# Fitting a minibinder to ribosome-recycling factor

A tyrosine sits on a loop of ribosome-recycling factor from Erysipelotrichaceae, offering a ring to pack against and a hydroxyl for hydrogen bonds. It is part of the site addressed here by a helical, 63-residue minibinder. Every structure and binding outcome below is a computational prediction, with nothing measured.

The target sequence: MSKFTELAKSRMDKVISNFESNLSVIRTGRPNPNMISGIEIDYYGAPTPLSQMGQITVVEGTQLVVKLFDPSQLRAVEKAINAANLGLNAQNDGVVVRMLVPALTEATRKDLTKDVNKLLEEAKVAIRNERRDVNDLVKKDEELREDDQKRELENVQKATDDFIKHAEAIATAKNEEIMSI

The starting binder: RRLSDAEVFALARRVYRATMANGGSSREAVEALRRAAGPRADPRRLPPVMLRVIPSEFERRNQ

Co-folded model of the target and the binder:
């Protein structure tokens, strides 16, 4: 694998990672700990993400349950989740913080798939921009013979096509999760 | 003369054990940790260290 092909793949991997990160915040039809894991709690003066405050589990496919490492924070966590404007109604029972995750409506599922498809198009544009940048480096490399240059451009295009297919597969899987019950 | 991450964790464990042995709270443990570290640590970075100590001590007792 040439240095140009490796460079293209490395940059396009970063685009995929960013795309997956952006998708992770889009709600699916199932409860997912990521819905609340990033909520910050003021733990004795330190803003601390909920993921560091305790374990978040899915119960019966309908609920998120938070068991805190430090139970003195139950009320603070309950309030923070309710204030996050996520459509969740968290309650603590003195042991855990529990919330029912409402089912998606048909209209909401349609809106979420539009968001996924928008992020996919942005990822494709970013992948093609990385192709353009690497192609420019290939064309500026004065040590490449013309037939080697053509081969490098073809290899970069092949990588581009593969990464676009990969991004499309990721988006399809996410949309299937959103549309499932 | 800042404490290393390992020194802070060890200090936090000692403070937590002492606080809990005396019937104290997690708040009291964090306050005691801040006092014990003094100028050798940023007080804003100490509470998350206590969160790491609490699960470790819980798991030890349950074994």
């Amino acid at each position: 694998m040439s240095k140009f092909t490796e460079l293209a793949k490395s940059r396009m991997d970063k685009v995929i990672s960013n795309f997956e990160s952006n998708l992770s915040v889009i709600r699916t039809g199932r409860p997912n700990p990521n819905m609340i894991s990033g909520i910050e709690i003021d733990y004795y003066g330190a803003p601390t993400p909920l993921s560091q405050m305790g374990q978040i589990t899915v119960v019966e496919g309908t609920q998120l349950v938070v068991k805190l490492f430090d139970p003195s924070q139950l009320r603070a966590v309950e309030k923070a989740i309710n204030a996050a404007n996520l459509g969740l109604n968290a309650q603590n029972d003195g042991v855990v913080v529990r919330m029912l995750v409402p089912a998606l409506t048909e209209a909401t599922r349609k809106d979420l798939t539009k968001d996924v498809n928008k992020l996919l198009e942005e990822a494709k544009v970013a992948i093609r921009n990385e192709r353009r940048d690497v192609n420019d480096l290939v064309k500026k490399d004065e040590e490449l013979r013309e037939d080697d240059q053509k081969r490098e451009l073809e290899n970069v295009q092949k990588a581009t096509d593969d990464f676009i297919k990969h991004a499309e597969a990721i988006a399809t899987a996410k949309n299937e999760e959103i549309m499932s019950i | 003369r800042r404490l290393s991450d390992a020194e802070v964790f060890a200090l936090a464990r000692r403070v937590y054990r002492a606080t809990m042995a005396n019937g104290g709270s997690s708040r009291e443990a964090v306050e005691a940790l801040r006092r014990a570290a003094g100028p050798r640590a940023d007080p804003r970075r100490l509470p998350p260290v206590m969160l790491r100590v609490i699960p470790s001590e819980f798991e030890r007792r349950n074994q």

That tyrosine is the target's Y44. The binder's second helix lies against it, while the third runs past target Y43, A46, M53, F69 and D70. All swaps are in the binder. Each variant is built on, and compared with, the parent sequence, meaning the best design so far. The parent changes only when a variant beats it.

## Around the target's Y43 and Y44

What happens to binding in the R27F, V30R, L51D variant? Binder R27 and V30 lean on target Y44, and L51 on target Y43 and M53. Binding likely goes down sharply, and no reliable complex emerges. Putting charges in place of two hydrophobic side chains may be costly, since burial strips them of water.

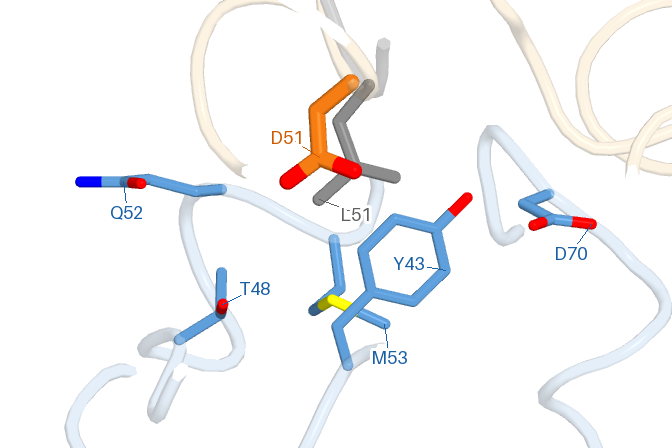
L51D overlaid on the parent's pose near target Y43 and M53, with the old side chain gray, the new one orange and target residues blue. Only one of the repeated predictions is pictured each time, with dashes for its possible hydrogen bonds; the text counts only contacts that most of the models share.

Does combining R27E, V30A, R34K and L51I improve binding? The same positions change, along with R34, which hydrogen-bonds to the backbone of target Y44. No, predicted binding is much worse, with no dependable pose. Alanine covers less of a ring and lysine has fewer hydrogen-bond donors than arginine, so several small losses may add up.

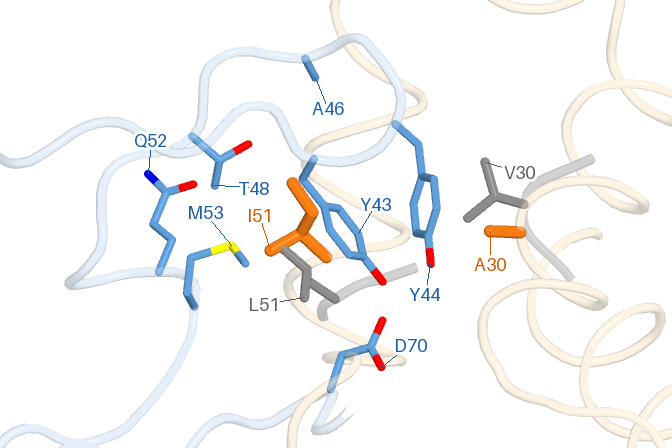
L51I and V30A placed on the parent's pose, near target Y43, Y44 and M53.

What's the binding outcome of N22A, V30I and P55K? N22, in the first helix, has no lasting target contact, V30 touches target Y44, and P55 touches target F69. A large predicted improvement, and this becomes the parent sequence.

I30 reaches both target tyrosines, and K55 keeps the F69 contact. The unchanged binder F58 now settles against target Q55, K67 and F69. Meanwhile R34 loses its hydrogen bond, P47 leaves target A46, and L51 leaves target M53. Isoleucine's extra carbon may fill a gap, and removing a proline may let the third helix seat F58, but the swaps' effects can't be separated.

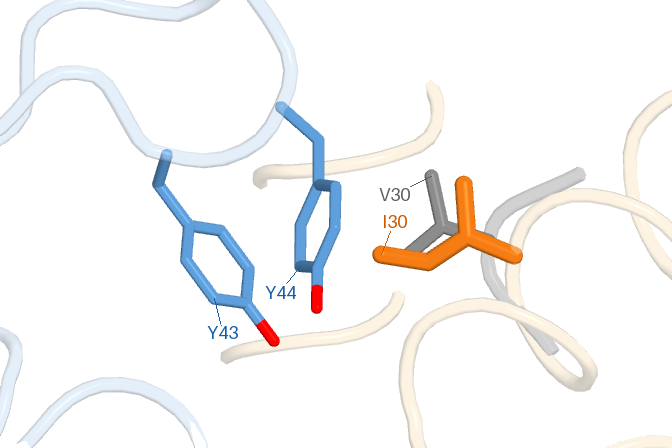
V30I beside target Y43 and Y44.

## The third helix and the target's F69

Does the P47D, I54V, F58L variant bind more strongly than the new parent? P47 rests on both target tyrosines, I54 on target F69 and D70, and F58 on target Q55, K67 and F69. No, binding is expected to weaken greatly, and the binder's placement becomes uncertain. Two side chains shrink and a nonpolar ring gives way to a charge, probably thinning the packing along this helix.

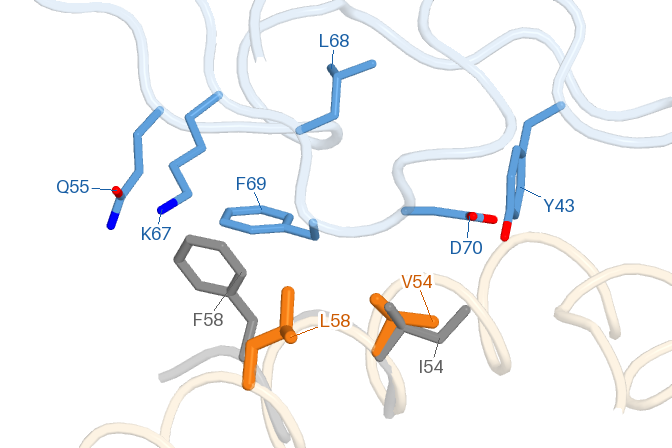
F58L and I54V overlaid on the parent's pose, near target Q55, K67, F69 and D70.

What happens with I30V, K55I and F58L? I30 spans target Y43 and Y44, while K55 and F58 share target F69, with F58 extending to target Q55 and K67. Binding likely falls a long way. The pose shifts, V30 touches only Y44, and I55 and L58 touch only F69. The smaller residues at 30 and 58 seem unable to bridge neighboring target side chains.

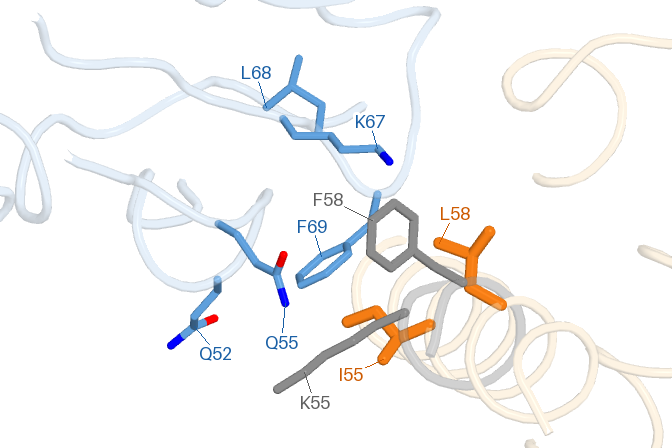
F58L and K55I beside target Q55, K67 and F69.

Do R27L, L51R and F58Y improve binding? R27 lies against target Y44, L51 against target Y43, and F58 across target Q55, K67 and F69. No, they make predicted binding far worse. L27 keeps Y44, and R51 keeps Y43 while adding target T48 and Q52, with a hydrogen bond to the latter. Y58 loses Q55. The new contacts may not repay the cost of partly burying a charge and a hydroxyl.

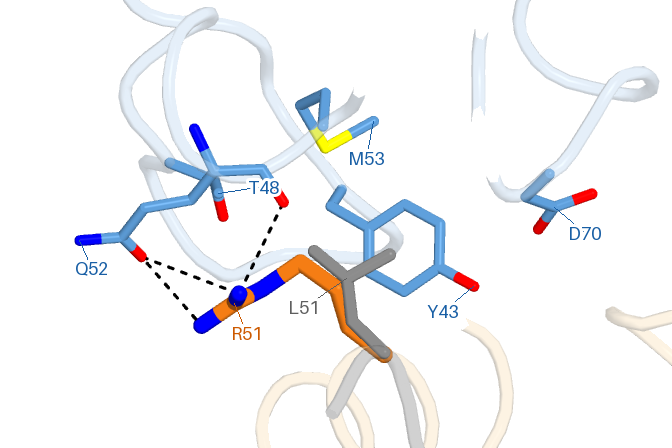
L51R among target Y43, T48, Q52 and M53.

What's the outcome of S26N, I54K and F58Y? S26 hydrogen-bonds to target Y44, D70 and S72, I54 sits against target F69 and D70, and F58 covers target Q55, K67 and F69. A large reduction in modelled binding. N26 bonds only to D70, K54 keeps the same neighbors, and Y58 merely grazes K67. R34 regains its bond and L51 its contact with target M53, but these apparently can't offset the losses at 26 and 58.

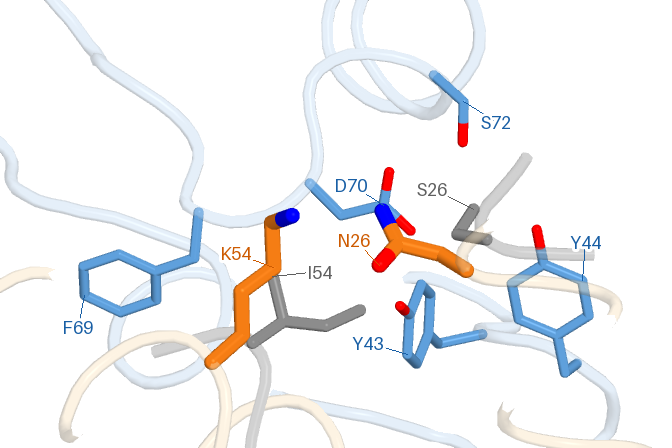
S26N and I54K near target Y44, F69, D70 and S72.

## The rim and the middle of the interface

Does the T19V, A29M, P48T, E59L variant bring stronger binding? Of the original residues, only P48 has a steady target contact, with A46. Yes, stronger binding is predicted, and this is the new parent sequence. V19 and M29 make no lasting contact, T48 only brushes target A46, and L59 only brushes target Q55. Those contacts don't explain the gain, which may come from a better-supported binder fold.

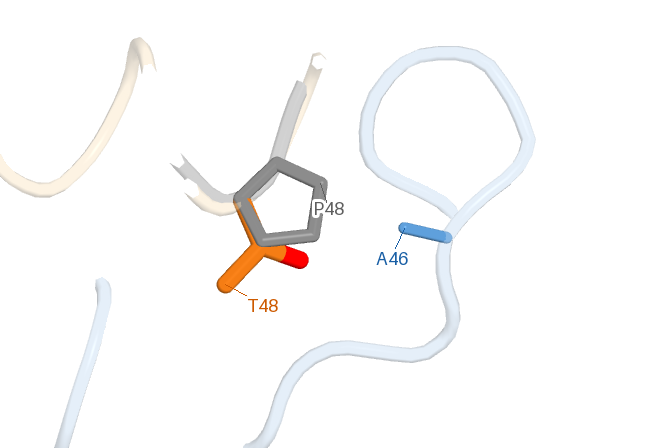
P48T next to target A46.

What happens to binding with R27Q, I30L, L51I and K55Q? In this parent, R27 packs against target Y44 and makes a backbone hydrogen bond with it. I30 meets both tyrosines, L51 meets target Y43, and K55 meets target F69. Binding likely drops steeply, with no trustworthy pose. Leucine and isoleucine differ only in branching, so shape may matter here, though the two glutamines could equally be responsible.

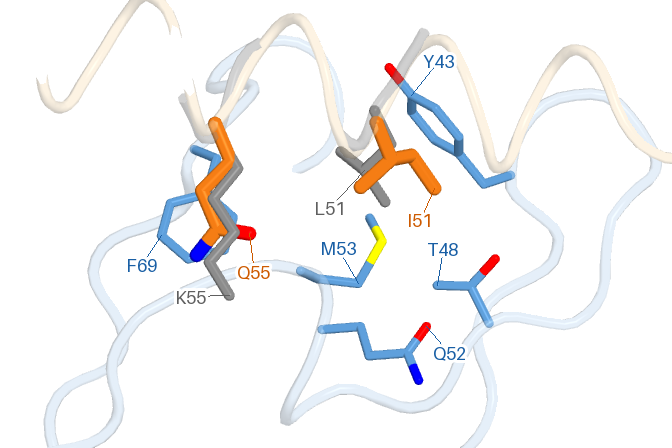
L51I and K55Q drawn on the parent's pose, near target Y43, M53 and F69.

Do R1G, A10L, V19T and R45E improve binding? None of these positions touches the target consistently. No, the prediction is roughly neutral, and the parent stays. The new residues also stay clear of the target, although S26 adds some packing against target Y44. Since reversing T19V has no evident cost here, that swap probably doesn't account for the earlier gain alone.

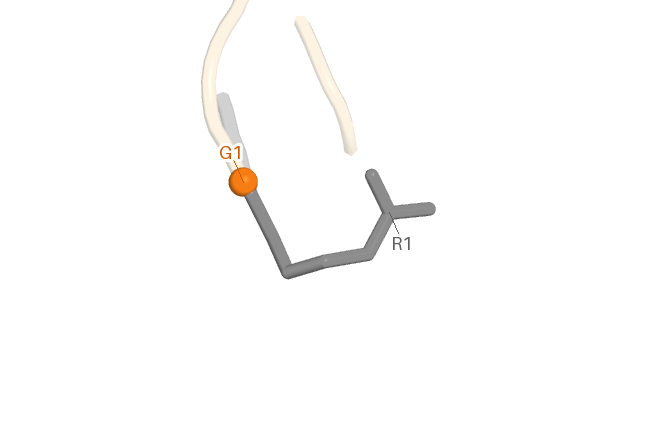
R1G, with no target residue close enough to draw.

What's the binding outcome of R44K, L51F and I54F? Binder R44 skims target A46, L51 contacts target Y43, and I54 contacts target F69 and D70. A large predicted reduction, with no convincing complex. Aromatic rings can pair well, but two extra phenylalanines may simply crowd this surface.

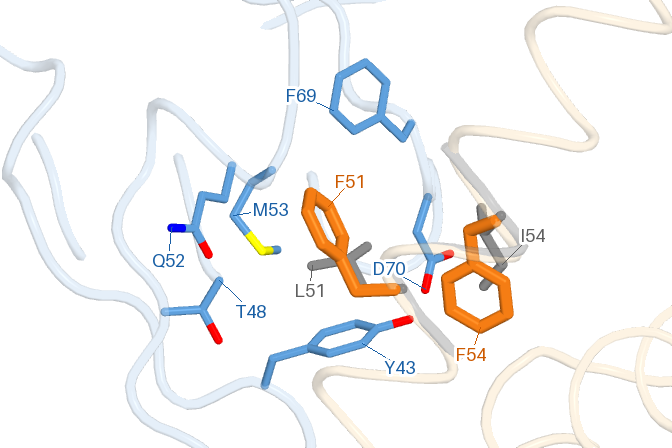
L51F and I54F overlaid on the parent's pose, near target Y43, F69 and D70.

Does the S25T, R44K, I54P variant bind more strongly than its parent? S25 is a loop residue with no steady contact, R44 skims target A46, and I54 lies against target F69 and D70. No, modelled binding weakens sharply and the pose is unresolved. Proline lacks the backbone NH that helices rely on, so it could distort the third helix at a contact point.

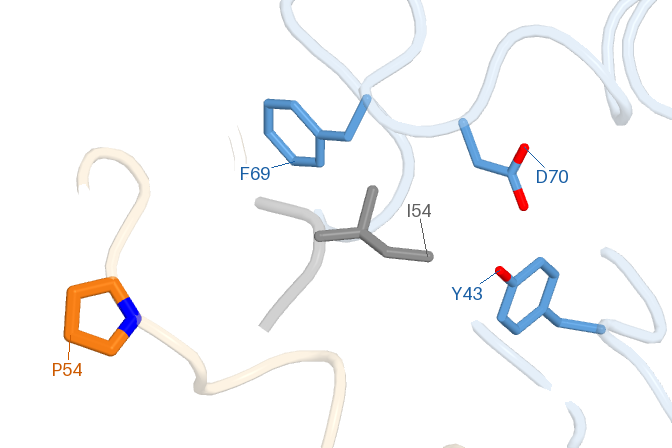
I54P placed on the parent's pose, near target Y43, F69 and D70.

## The binder's P47 and the two tyrosines

What happens in the I30F, R34M, P47Y, L51I variant? I30 and P47 each touch both target tyrosines, L51 touches target Y43, and R34 is bonded to the target Y44 backbone in this parent. Binding likely goes far down, and no pose holds up. Large rings may not fit where compact side chains sit, and methionine can't donate arginine's hydrogen bond.

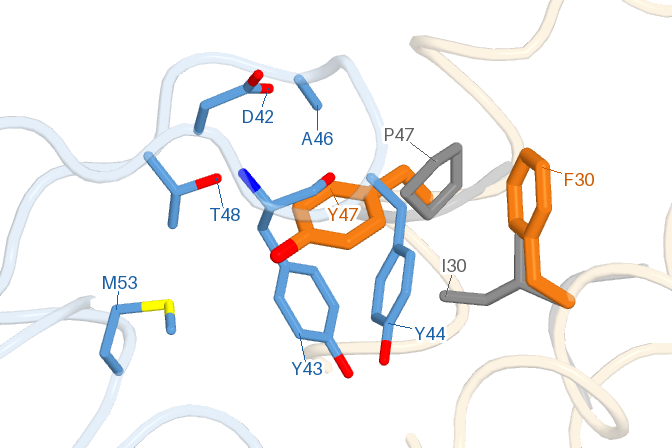
P47Y and I30F overlaid on the parent's pose, around target Y43, Y44 and A46.

Do R27I, P47Y, L51M and I54Y improve binding? The first three positions rest against the target tyrosines, and I54 against target F69 and D70. No, computed binding is much worse, again without a reliable pose. Added bulk at 47 and 54 could hold the third helix off the target.

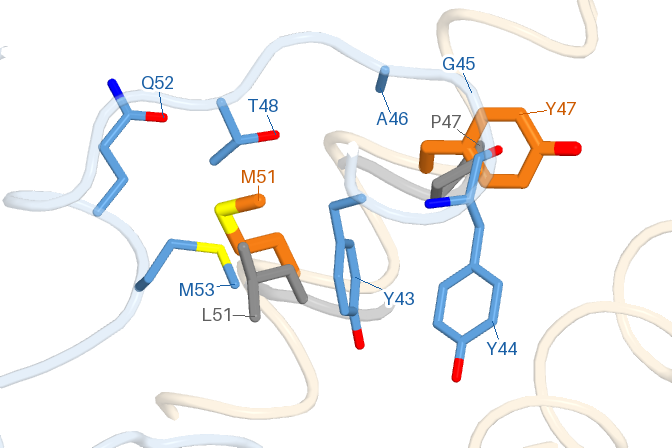
P47Y and L51M drawn on the parent's pose, near target Y43, Y44 and M53.

## The outer positions and the target's D70

What's the outcome of A10E, A22R, M29A and R45E? None of the four has a lasting contact with the target. No meaningful shift is predicted, so the parent is kept. The replacements make no steady contacts either, which probably explains why new charges are tolerated. M29 also looks dispensable in this combination.

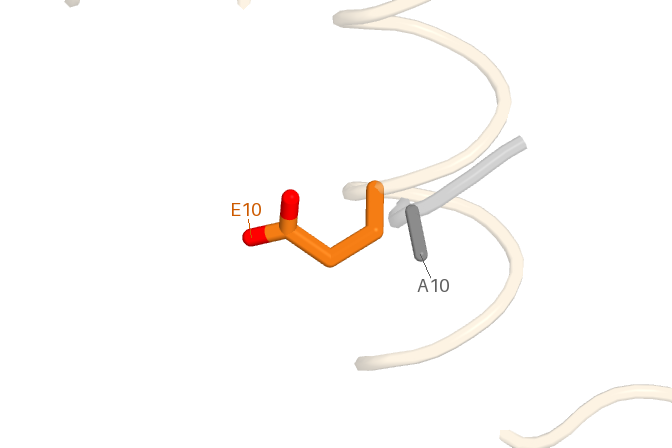
A10E, too far from the target for any of its residues to appear.

Do S26P, R27A, P47L and K55L bring stronger binding? S26 bonds to target Y44, D70 and S72, R27 and P47 flank target Y44, and K55 touches target F69. No, binding is expected to weaken greatly, with no credible pose. Proline removes the serine hydroxyl and alanine removes most of arginine's reach, plausibly loosening the hold on Y44.

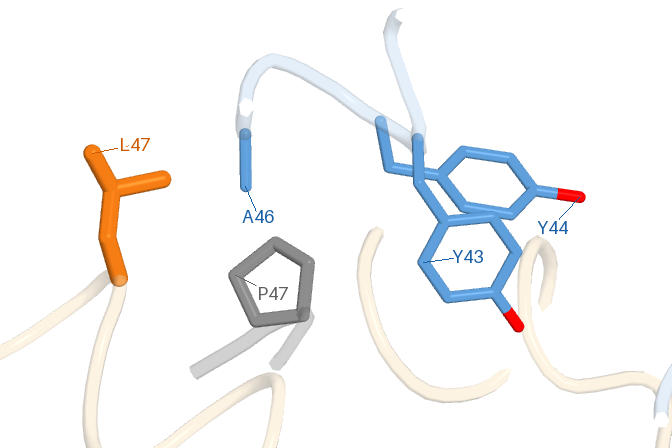
P47L overlaid on the parent's pose, near target Y43, Y44 and A46.

What happens to binding with S26D, L51Y and F58I? S26 bonds to target Y44, D70 and S72, L51 meets target Y43, and F58 spans target Q55, K67 and F69. It likely plunges, and the complex can't be placed with confidence. Aspartate would put a negative charge beside target D70, while isoleucine lacks phenylalanine's broad face.

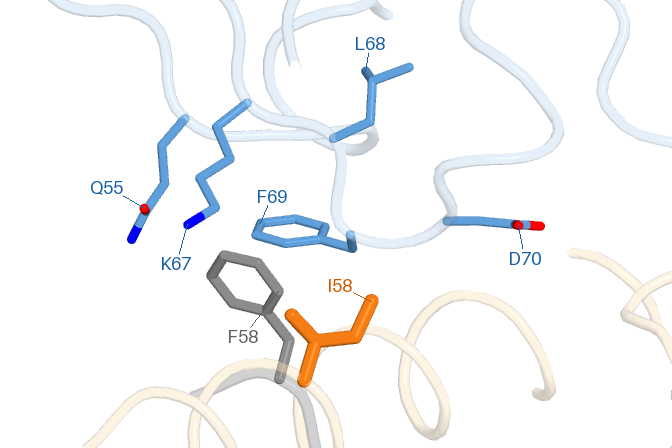
F58I placed on the parent's pose, near target Q55, K67 and F69.

Do S26K, T48F and I54Y improve binding? S26 has its bonds to target Y44, D70 and S72, T48 brushes target A46, and I54 meets target F69 and D70. No, predicted binding is far worse. K26 loses those bonds and only grazes target F69 and P71. F48 packs against target Y43 and A46, and Y54 keeps F69 and D70. However, R27 no longer packs against Y44, and both I30 and P47 lose Y43, suggesting that the larger side chains pry the binder away from the tyrosines.

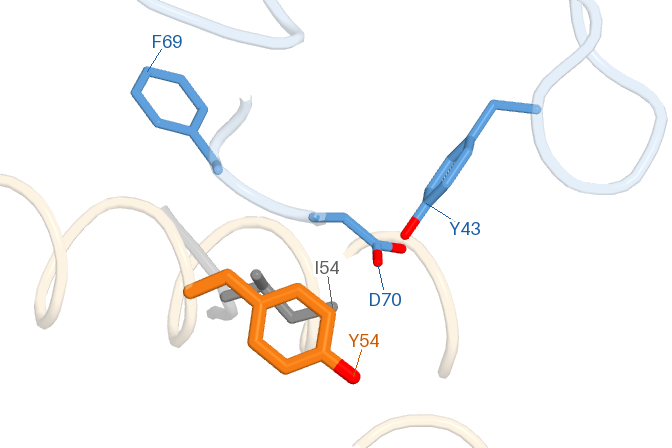
I54Y beside target Y43, F69 and D70.

## What the target wants from a binder

The best design carries N22A, V30I and P55K together with T19V, A29M, P48T and E59L. It is predicted to bind far better than the start, with a confidently modelled interface.

Its sequence: RRLSDAEVFALARRVYRAVMAAGGSSREMIEALRRAAGPRADPRRLPTVMLRVIKSEFLRRNQ

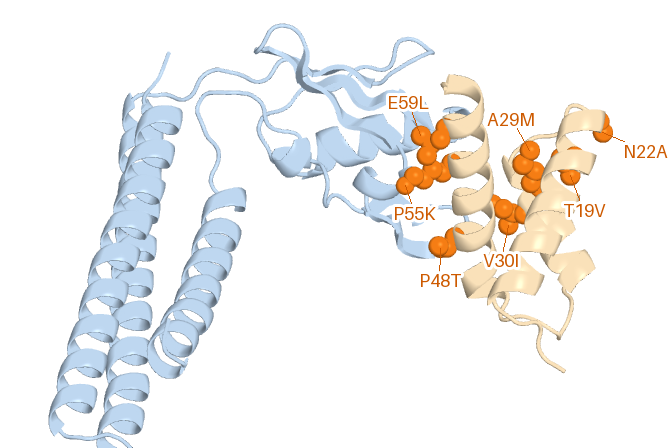
The final complex, with the target pale blue, the binder pale orange and side chains that differ from the start as orange spheres.

Every variant changes several residues, so preferences at single positions are inferences. On the second helix, the predictions favor a small hydroxyl at 26, where serine bonds to target Y44, D70 and S72. They favor arginines at 27 and 34 to hold target Y44 by packing and backbone hydrogen bonds, and isoleucine at 30 to span both tyrosines.

On the third helix, they favor compact proline at 47 against those tyrosines, leucine at 51 against target Y43, and isoleucine at 54 against target F69 and D70. Lysine suits 55 beside F69, and phenylalanine suits 58, bridging target Q55, K67 and F69.

The predictions argue against replacing S26, putting charges or large rings at 30, 47, 51 or 54, and shrinking F58 or adding a hydroxyl to it. Positions away from the target, such as 1, 10 and 45, appear to leave much more freedom.